Side-chain substitutions in a minibinder against a TerB family protein

The target was a TerB family tellurite resistance protein from Bacilli, with the sequence: MKKLTTEQSFEYYLSSLCMLGMHTINLSDEEIEYEIFEELAIDYPAALSPYTRELLVDNDIIDRELSLLSKQLQTKLFELDGGILWKVKALRTTPEWKEVLRLSDEIKGLIHQQWTDEELDYLLGK

The starting design was a 92-residue minibinder, with the sequence: SNSEEILRKVKEFLYPTKLEELKELLAAMEKVKNPEYRRQLEEALENLIEEVDQIKEKAKEAGFPPKVLSVAILLAVNAFEEAAEELVEADQ

The predicted pose of the binder on its target:
């Protein structure tokens, strides 16, 4: 993947967070396989990378607290990635995954305390 | 000049270190030799000036808080810098 622009990095960050949350438990098996174990698996290393987190902090899009929580999310995903819990049944049932989903919801909640949907749409060039 | 104009328009929205970064890039742009790159850089700078004006007007119309204005200007400046840096490096 080539170097992402600031706007692309922001978009990938938000989209990766939106793929994860307590809502994910209620998706079909096929949706979880595609969205989490294919799409997110490809996207999250870049979307939650140190490069992306620092870029978003430097642009005042997220603060240092959100950057730290996002780093924790990336670390938890990395620890699960390719392991015995990297499957649909584990996602729905394990405390490890519940913490990942809860953390993503916490991060999204803090983002929406900072920005309305209209403001996010505007910043992303909609 | 357009360099002086953009610096004046964005000064209150950028941290001092970011403002110095922009100043250094603008100076580097003046040293670009390729005539096509020079034209593209000047057009990009003119577009940034217009975009900053539009951001200020849109924020006023929408009633966005000052933080939305500041972040929108930072994003516009970053997009400009990313594009301009490519042309400066290509002129090497």
């Amino acid at each position: 993947m080539k170097k992402l622009t600031t706007e692309q990095s922001f978009e990938y960050y938000l989209s990766s967070l939106c793929m994860l949350g307590m809502h994910t438990i209620n998706l079909s098996d096929e949706e979880i396989e595609y969205e989490i174990f294919e799409e997110l698996a490809i996207d999250y290393p870049a979307a939650l990378s140190p490069y992306t987190r620092e870029l978003l902090v430097d642009n005042d899009i997220i603060d240092r607290e959100l950057s730290l929580l996002s780093k924790q999310l990336q670390t938890k995903l990395f620890e699960l990635d390719g392991g015995i819990l990297w499957k649909v049944k584990a996602l729905r049932t394990t405390p490890e995954w519940k913490e990942v989903l809860r953390l993503s919801d916490e991060i999204k909640g803090l983002i929406h305390q900072q920005w309305t949907d209209e403001e996010l749409d505007y910043l992303l060039g909609k | 000049s357009n360099s002086e104009e953009i610096l004046r328009k964005v000064k209150e929205f950028l941290y001092p270190t970011k403002l110095e970064e922009l100043k250094e890039l603008l100076a580097a742009m003046e040293k670009v030799k390729n005539p096509e790159y020079r034209r593209q850089l000047e057009e990009a700078l003119e577009n940034l000036i217009e975009e900053v004006d539009q951001i200020k007007e849109k924020a006023k119309e929408a009633g966005f808080p000052p933080k939305v204005l500041s972040v929108a200007i930072l994003l516009a400046v970053n997009a400009f810098e990313e594009a301009a840096e490519e042309l400066v490096e290509a002129d090497q």

The site comprised the target's helical residues T6, N59, Q114, E118, E119, Y122 and L123, together with loop residues D60 and W115. The binder met it mainly through helix 4, supported by K58 in helix 3 and by Y15 and F64 in loops. All structures and outcomes described here were computed predictions, and none was measured. Each design was made from, and compared with, the best so far, termed the reference.

The substitution V71W, in helix 4, ranked worse than the starting design. The valine had nestled among target D60, W115 and L123, whereas the tryptophan design could not be placed reliably on the target. The indole was probably too large for this space.

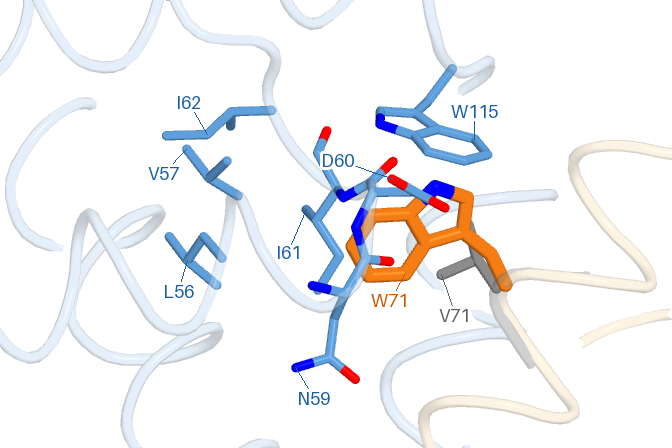
V71W laid onto the earlier pose, with the old side chain gray, the new one orange and target residues, including D60, I61 and W115, blue. The close-ups each come from a single predicted structure, whose polar contacts are dashed; the text counts only contacts that most of the models share.

N78L, further along helix 4, was predicted to weaken binding. The asparagine had formed a hydrogen bond with target N59, and no dependable complex emerged with leucine. Although similar in size, leucine lacks a polar amide, which may account for the loss.

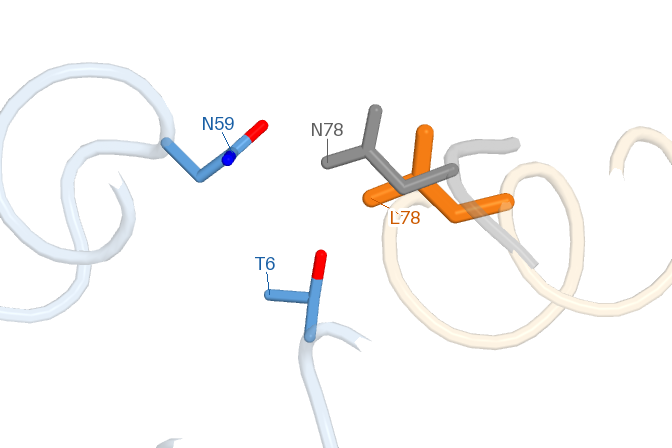
N78L beside target T6 and N59.

V68S, also in helix 4, ranked worse. The valine had rested against target W115, E119 and Y122, while serine left the binding mode uncertain. A small hydroxyl side chain presumably covered these aromatic surfaces poorly.

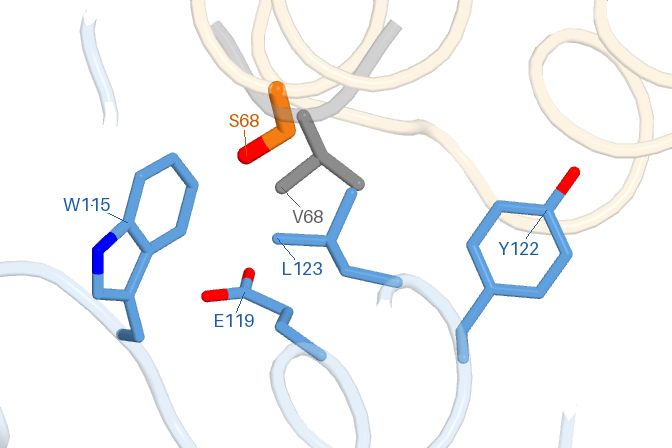
V68S laid onto the earlier pose, with target W115, E119, Y122 and L123.

Weaker binding was predicted for P65Y, in the loop before helix 4. The proline had only grazed target E119, and the tyrosine design had no reliable placement. So marginal a contact explained little, although proline's rigidity may have shaped the loop.

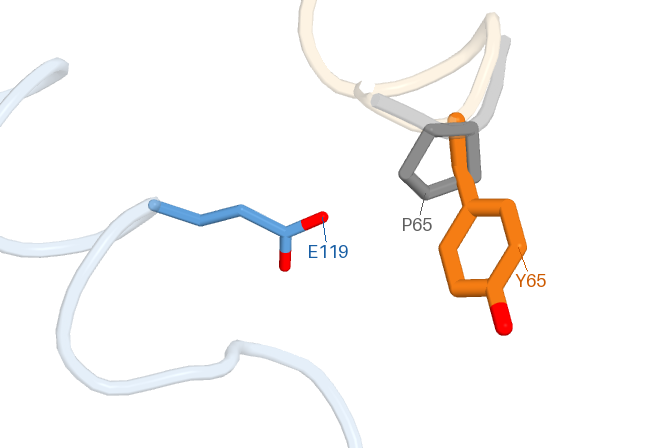
P65Y near target E119.

K58Y, in helix 3, left the ranking about the same, so the starting design remained the reference. Lysine and tyrosine both lay against target Y122, suggesting that an aromatic ring offered no more here than lysine's aliphatic stem.

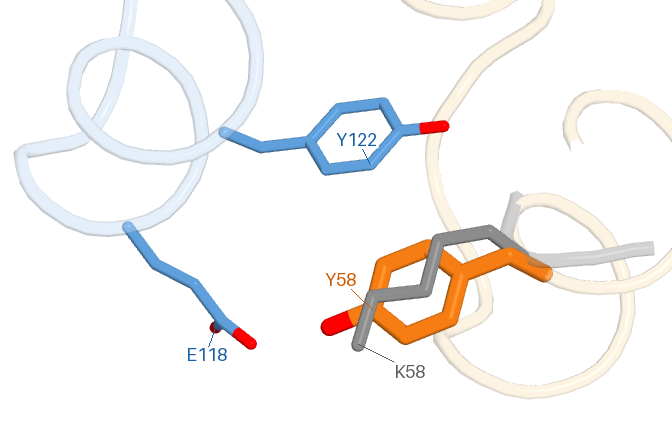
K58Y with target E118 and Y122.

L74P, in helix 4, ranked better and became the reference. The leucine had touched target N59, but proline made no persistent contact. Binder V68 also lost its packing with target W115, binder L75 its packing with target L123, and binder E82 a hydrogen bond to target T6. The contacts did not explain the gain, which was unusual given that proline tends to disrupt helices.

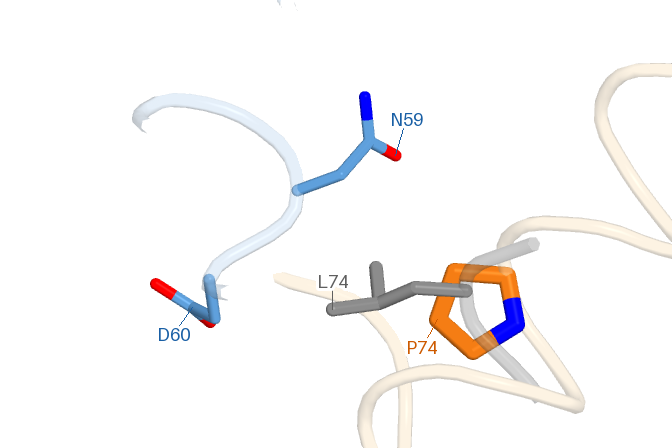
L74P beside target N59 and D60.

On this background, the loop substitution F64V ranked far worse. The phenylalanine had spread across target E118, E119 and Y122, and valine yielded no credible complex. Its short, branched side chain probably could not span that face of the target helix.

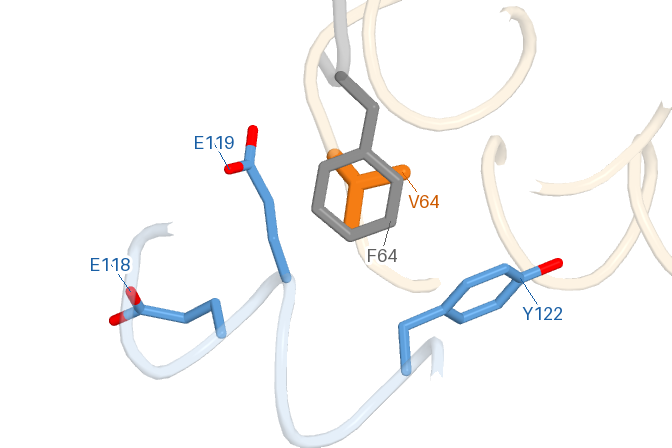
F64V facing target E118, E119 and Y122.

K67V, in helix 4, was predicted to weaken binding greatly. The lysine had lain along target W115 and donated a hydrogen bond to the backbone of target Q114. With valine the binder's position became uncertain, plausibly because both the reach and the amino group were gone.

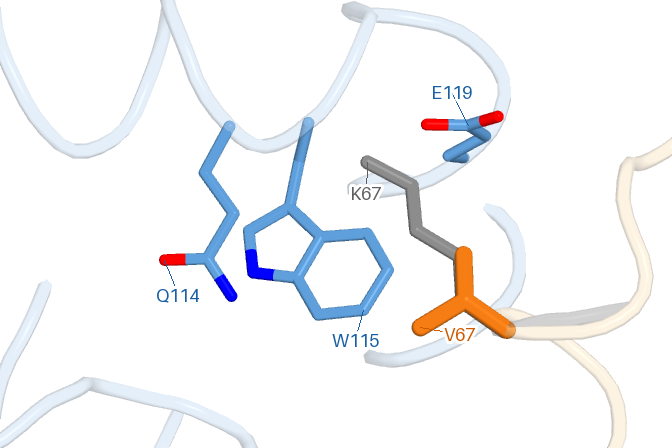
K67V with target Q114, W115 and E119.

The loop substitution Y15R ranked level with the reference and was not retained. Tyrosine had packed and hydrogen-bonded with target D60, whereas arginine bonded to the backbone of target D58. One polar attachment apparently compensated for the other.

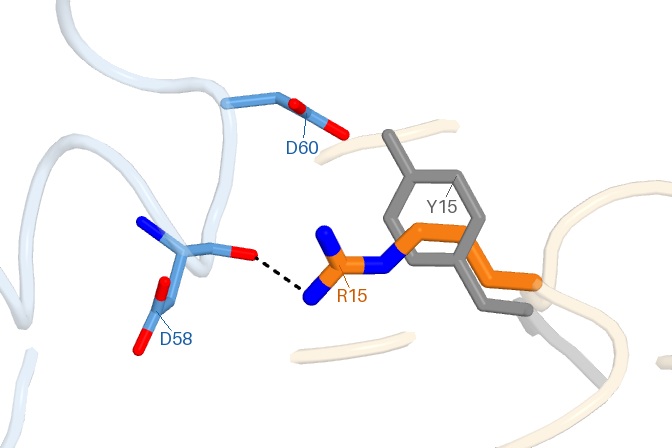
Y15R near target D58 and D60.

I55W, in helix 3, ranked far worse. The isoleucine had made only glancing contact with target Y122, and the tryptophan design gave no trustworthy arrangement. With so little contact to lose, crowding by the larger side chain was a possible cause.

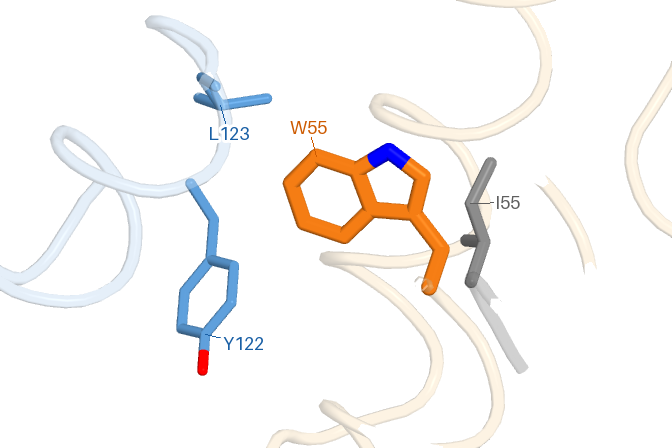
I55W beside target Y122 and L123.

K58E was predicted to strengthen binding and was carried forward with L74P. Glutamate preserved the lysine's packing against target Y122, while adding a hydrogen bond to that residue and a salt bridge to target K126. An acidic group seemed to suit this neighbourhood of a tyrosine hydroxyl and a positive charge.

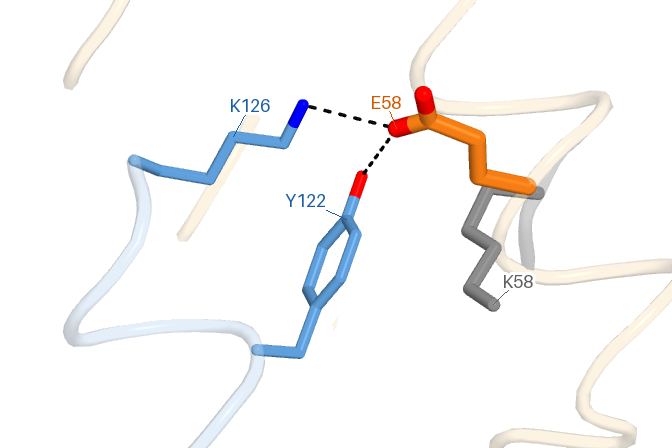
K58E with target Y122 and K126.

At the same position, E58L ranked far worse than the new reference. Leucine could reproduce neither the hydrogen bond to target Y122 nor the salt bridge to target K126, and its complex was poorly defined. Since lysine, tyrosine and glutamate had all been accommodated, the position appeared to need a polar end group.

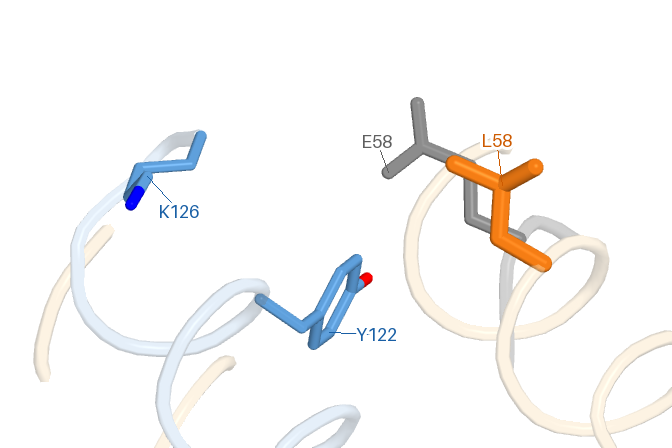
E58L with target Y122 and K126.

A72K, in helix 4, ranked better and joined the reference. Alanine had scarcely reached target Y122 and L123, whereas lysine lay against both and hydrogen-bonded to the Y122 backbone. Elsewhere, binder E82 gained a salt bridge to target K3, and binder E58 lost its bridge to target K126. The longer side chain probably filled space that alanine had left open.

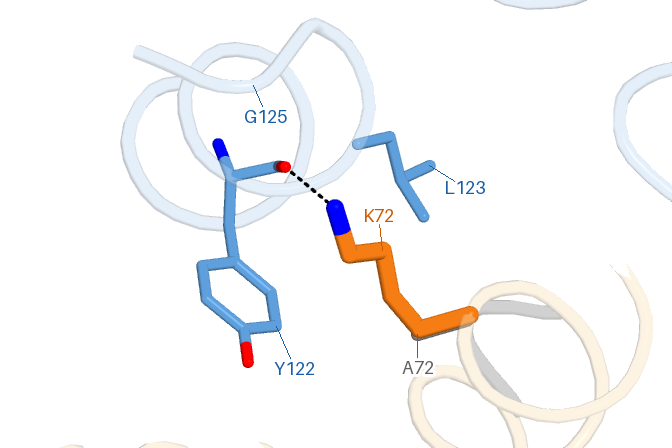
A72K beside target Y122, L123 and G125.

K72V left predicted binding essentially unchanged, and lysine was kept. Valine contacted target Y122 and K126 instead of Y122 and L123 and made no backbone hydrogen bond, while the bridge from binder E82 to target K3 disappeared. The tie suggested that packing, more than charge, underlay the advantage over alanine.

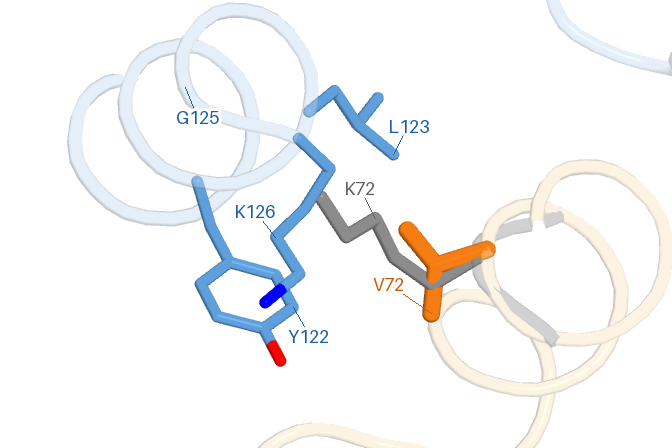
K72V with target Y122, L123, G125 and K126.

E82V, in helix 4, ranked far better and was adopted. The glutamate's salt bridge to target K3 gave way to valine packing against target K3 and T5, and binder N78 gained hydrogen bonds to the side chain and backbone of target T6. A compact nonpolar residue may have let the target's N-terminal segment settle more closely against the helix.

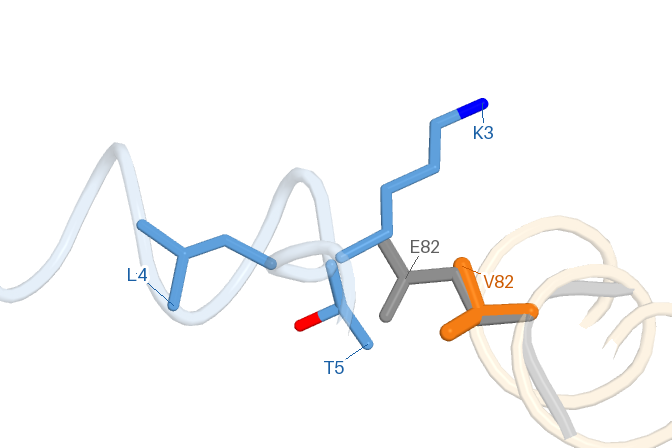
E82V with target K3, L4 and T5, the old binder laid onto the new pose.

Much weaker binding was predicted for V82Q. Glutamine lost the valine's packing with target K3 and T5 and found no lasting partner. Binder N78 exchanged its bonds to target T6 for one to target N59, which binder L75 now also touched. Because neutral glutamine, like glutamate, fell well below valine, length or polarity seemed a likelier drawback than charge alone.

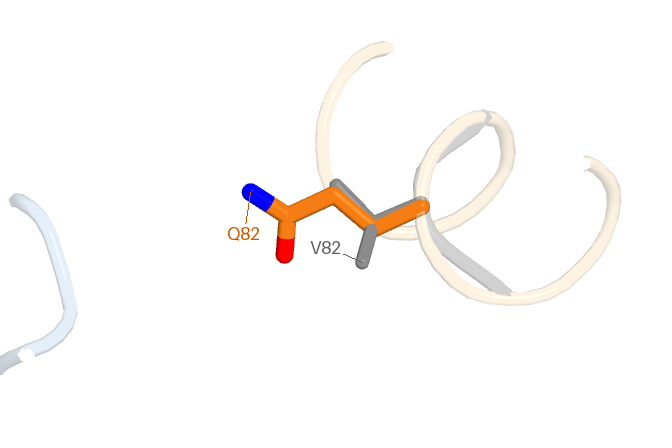
V82Q with the old binder laid onto the new pose and no target residue near enough to be drawn.

I55E, in helix 3, ranked about the same as the reference and was not kept. In place of the isoleucine's faint contact, the glutamate hydrogen-bonded through its own backbone to target Y122. Binder V68 regained contact with target W115, but binder E58 lost its hydrogen bond to target Y122 and binder P65 its packing with target E119. These changes may have cancelled out.

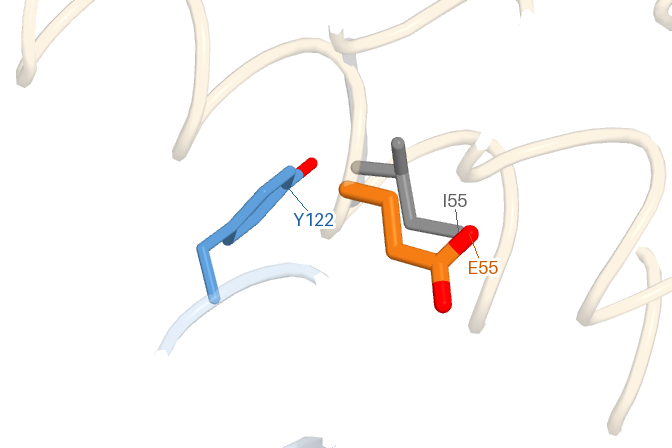
I55E beside target Y122.

The best design overall was K58E/A72K/L74P/E82V, which ranked far better than the start and had a confidently predicted interface. Its sequence was: SNSEEILRKVKEFLYPTKLEELKELLAAMEKVKNPEYRRQLEEALENLIEEVDQIKEEAKEAGFPPKVLSVKIPLAVNAFEVAAEELVEADQ

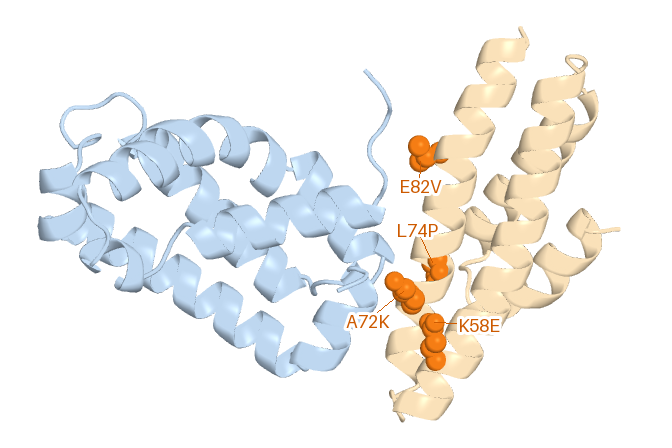
The whole final complex, with the target pale blue, the binder pale orange and the side chains of K58E/A72K/L74P/E82V as orange spheres.

Against this target, the predictions favored an interface carried by helix 4 and the preceding loop. At its centre, the binder's aromatic F64 and compact V68 covered target E119 and Y122, while binder V71 fitted among target D60, I61, W115 and L123. Binder position 72 did better with lysine or valine than with alanine beside target Y122, and position 82 did best with a small hydrophobic side chain against target K3 and T5. The favored polar groups were binder K67 for the target Q114 backbone, binder N78 for target T6 and binder E58 for target Y122, with either tyrosine or arginine serving at binder position 15. Proline was preferred at binder positions 65 and 74, for reasons the contacts left unclear. In the binder, the predictions argued against tryptophan at 55 or 71, tyrosine at 65, valine at 64 or 67, leucine at 58 or 78, serine at 68, and long polar side chains at 82.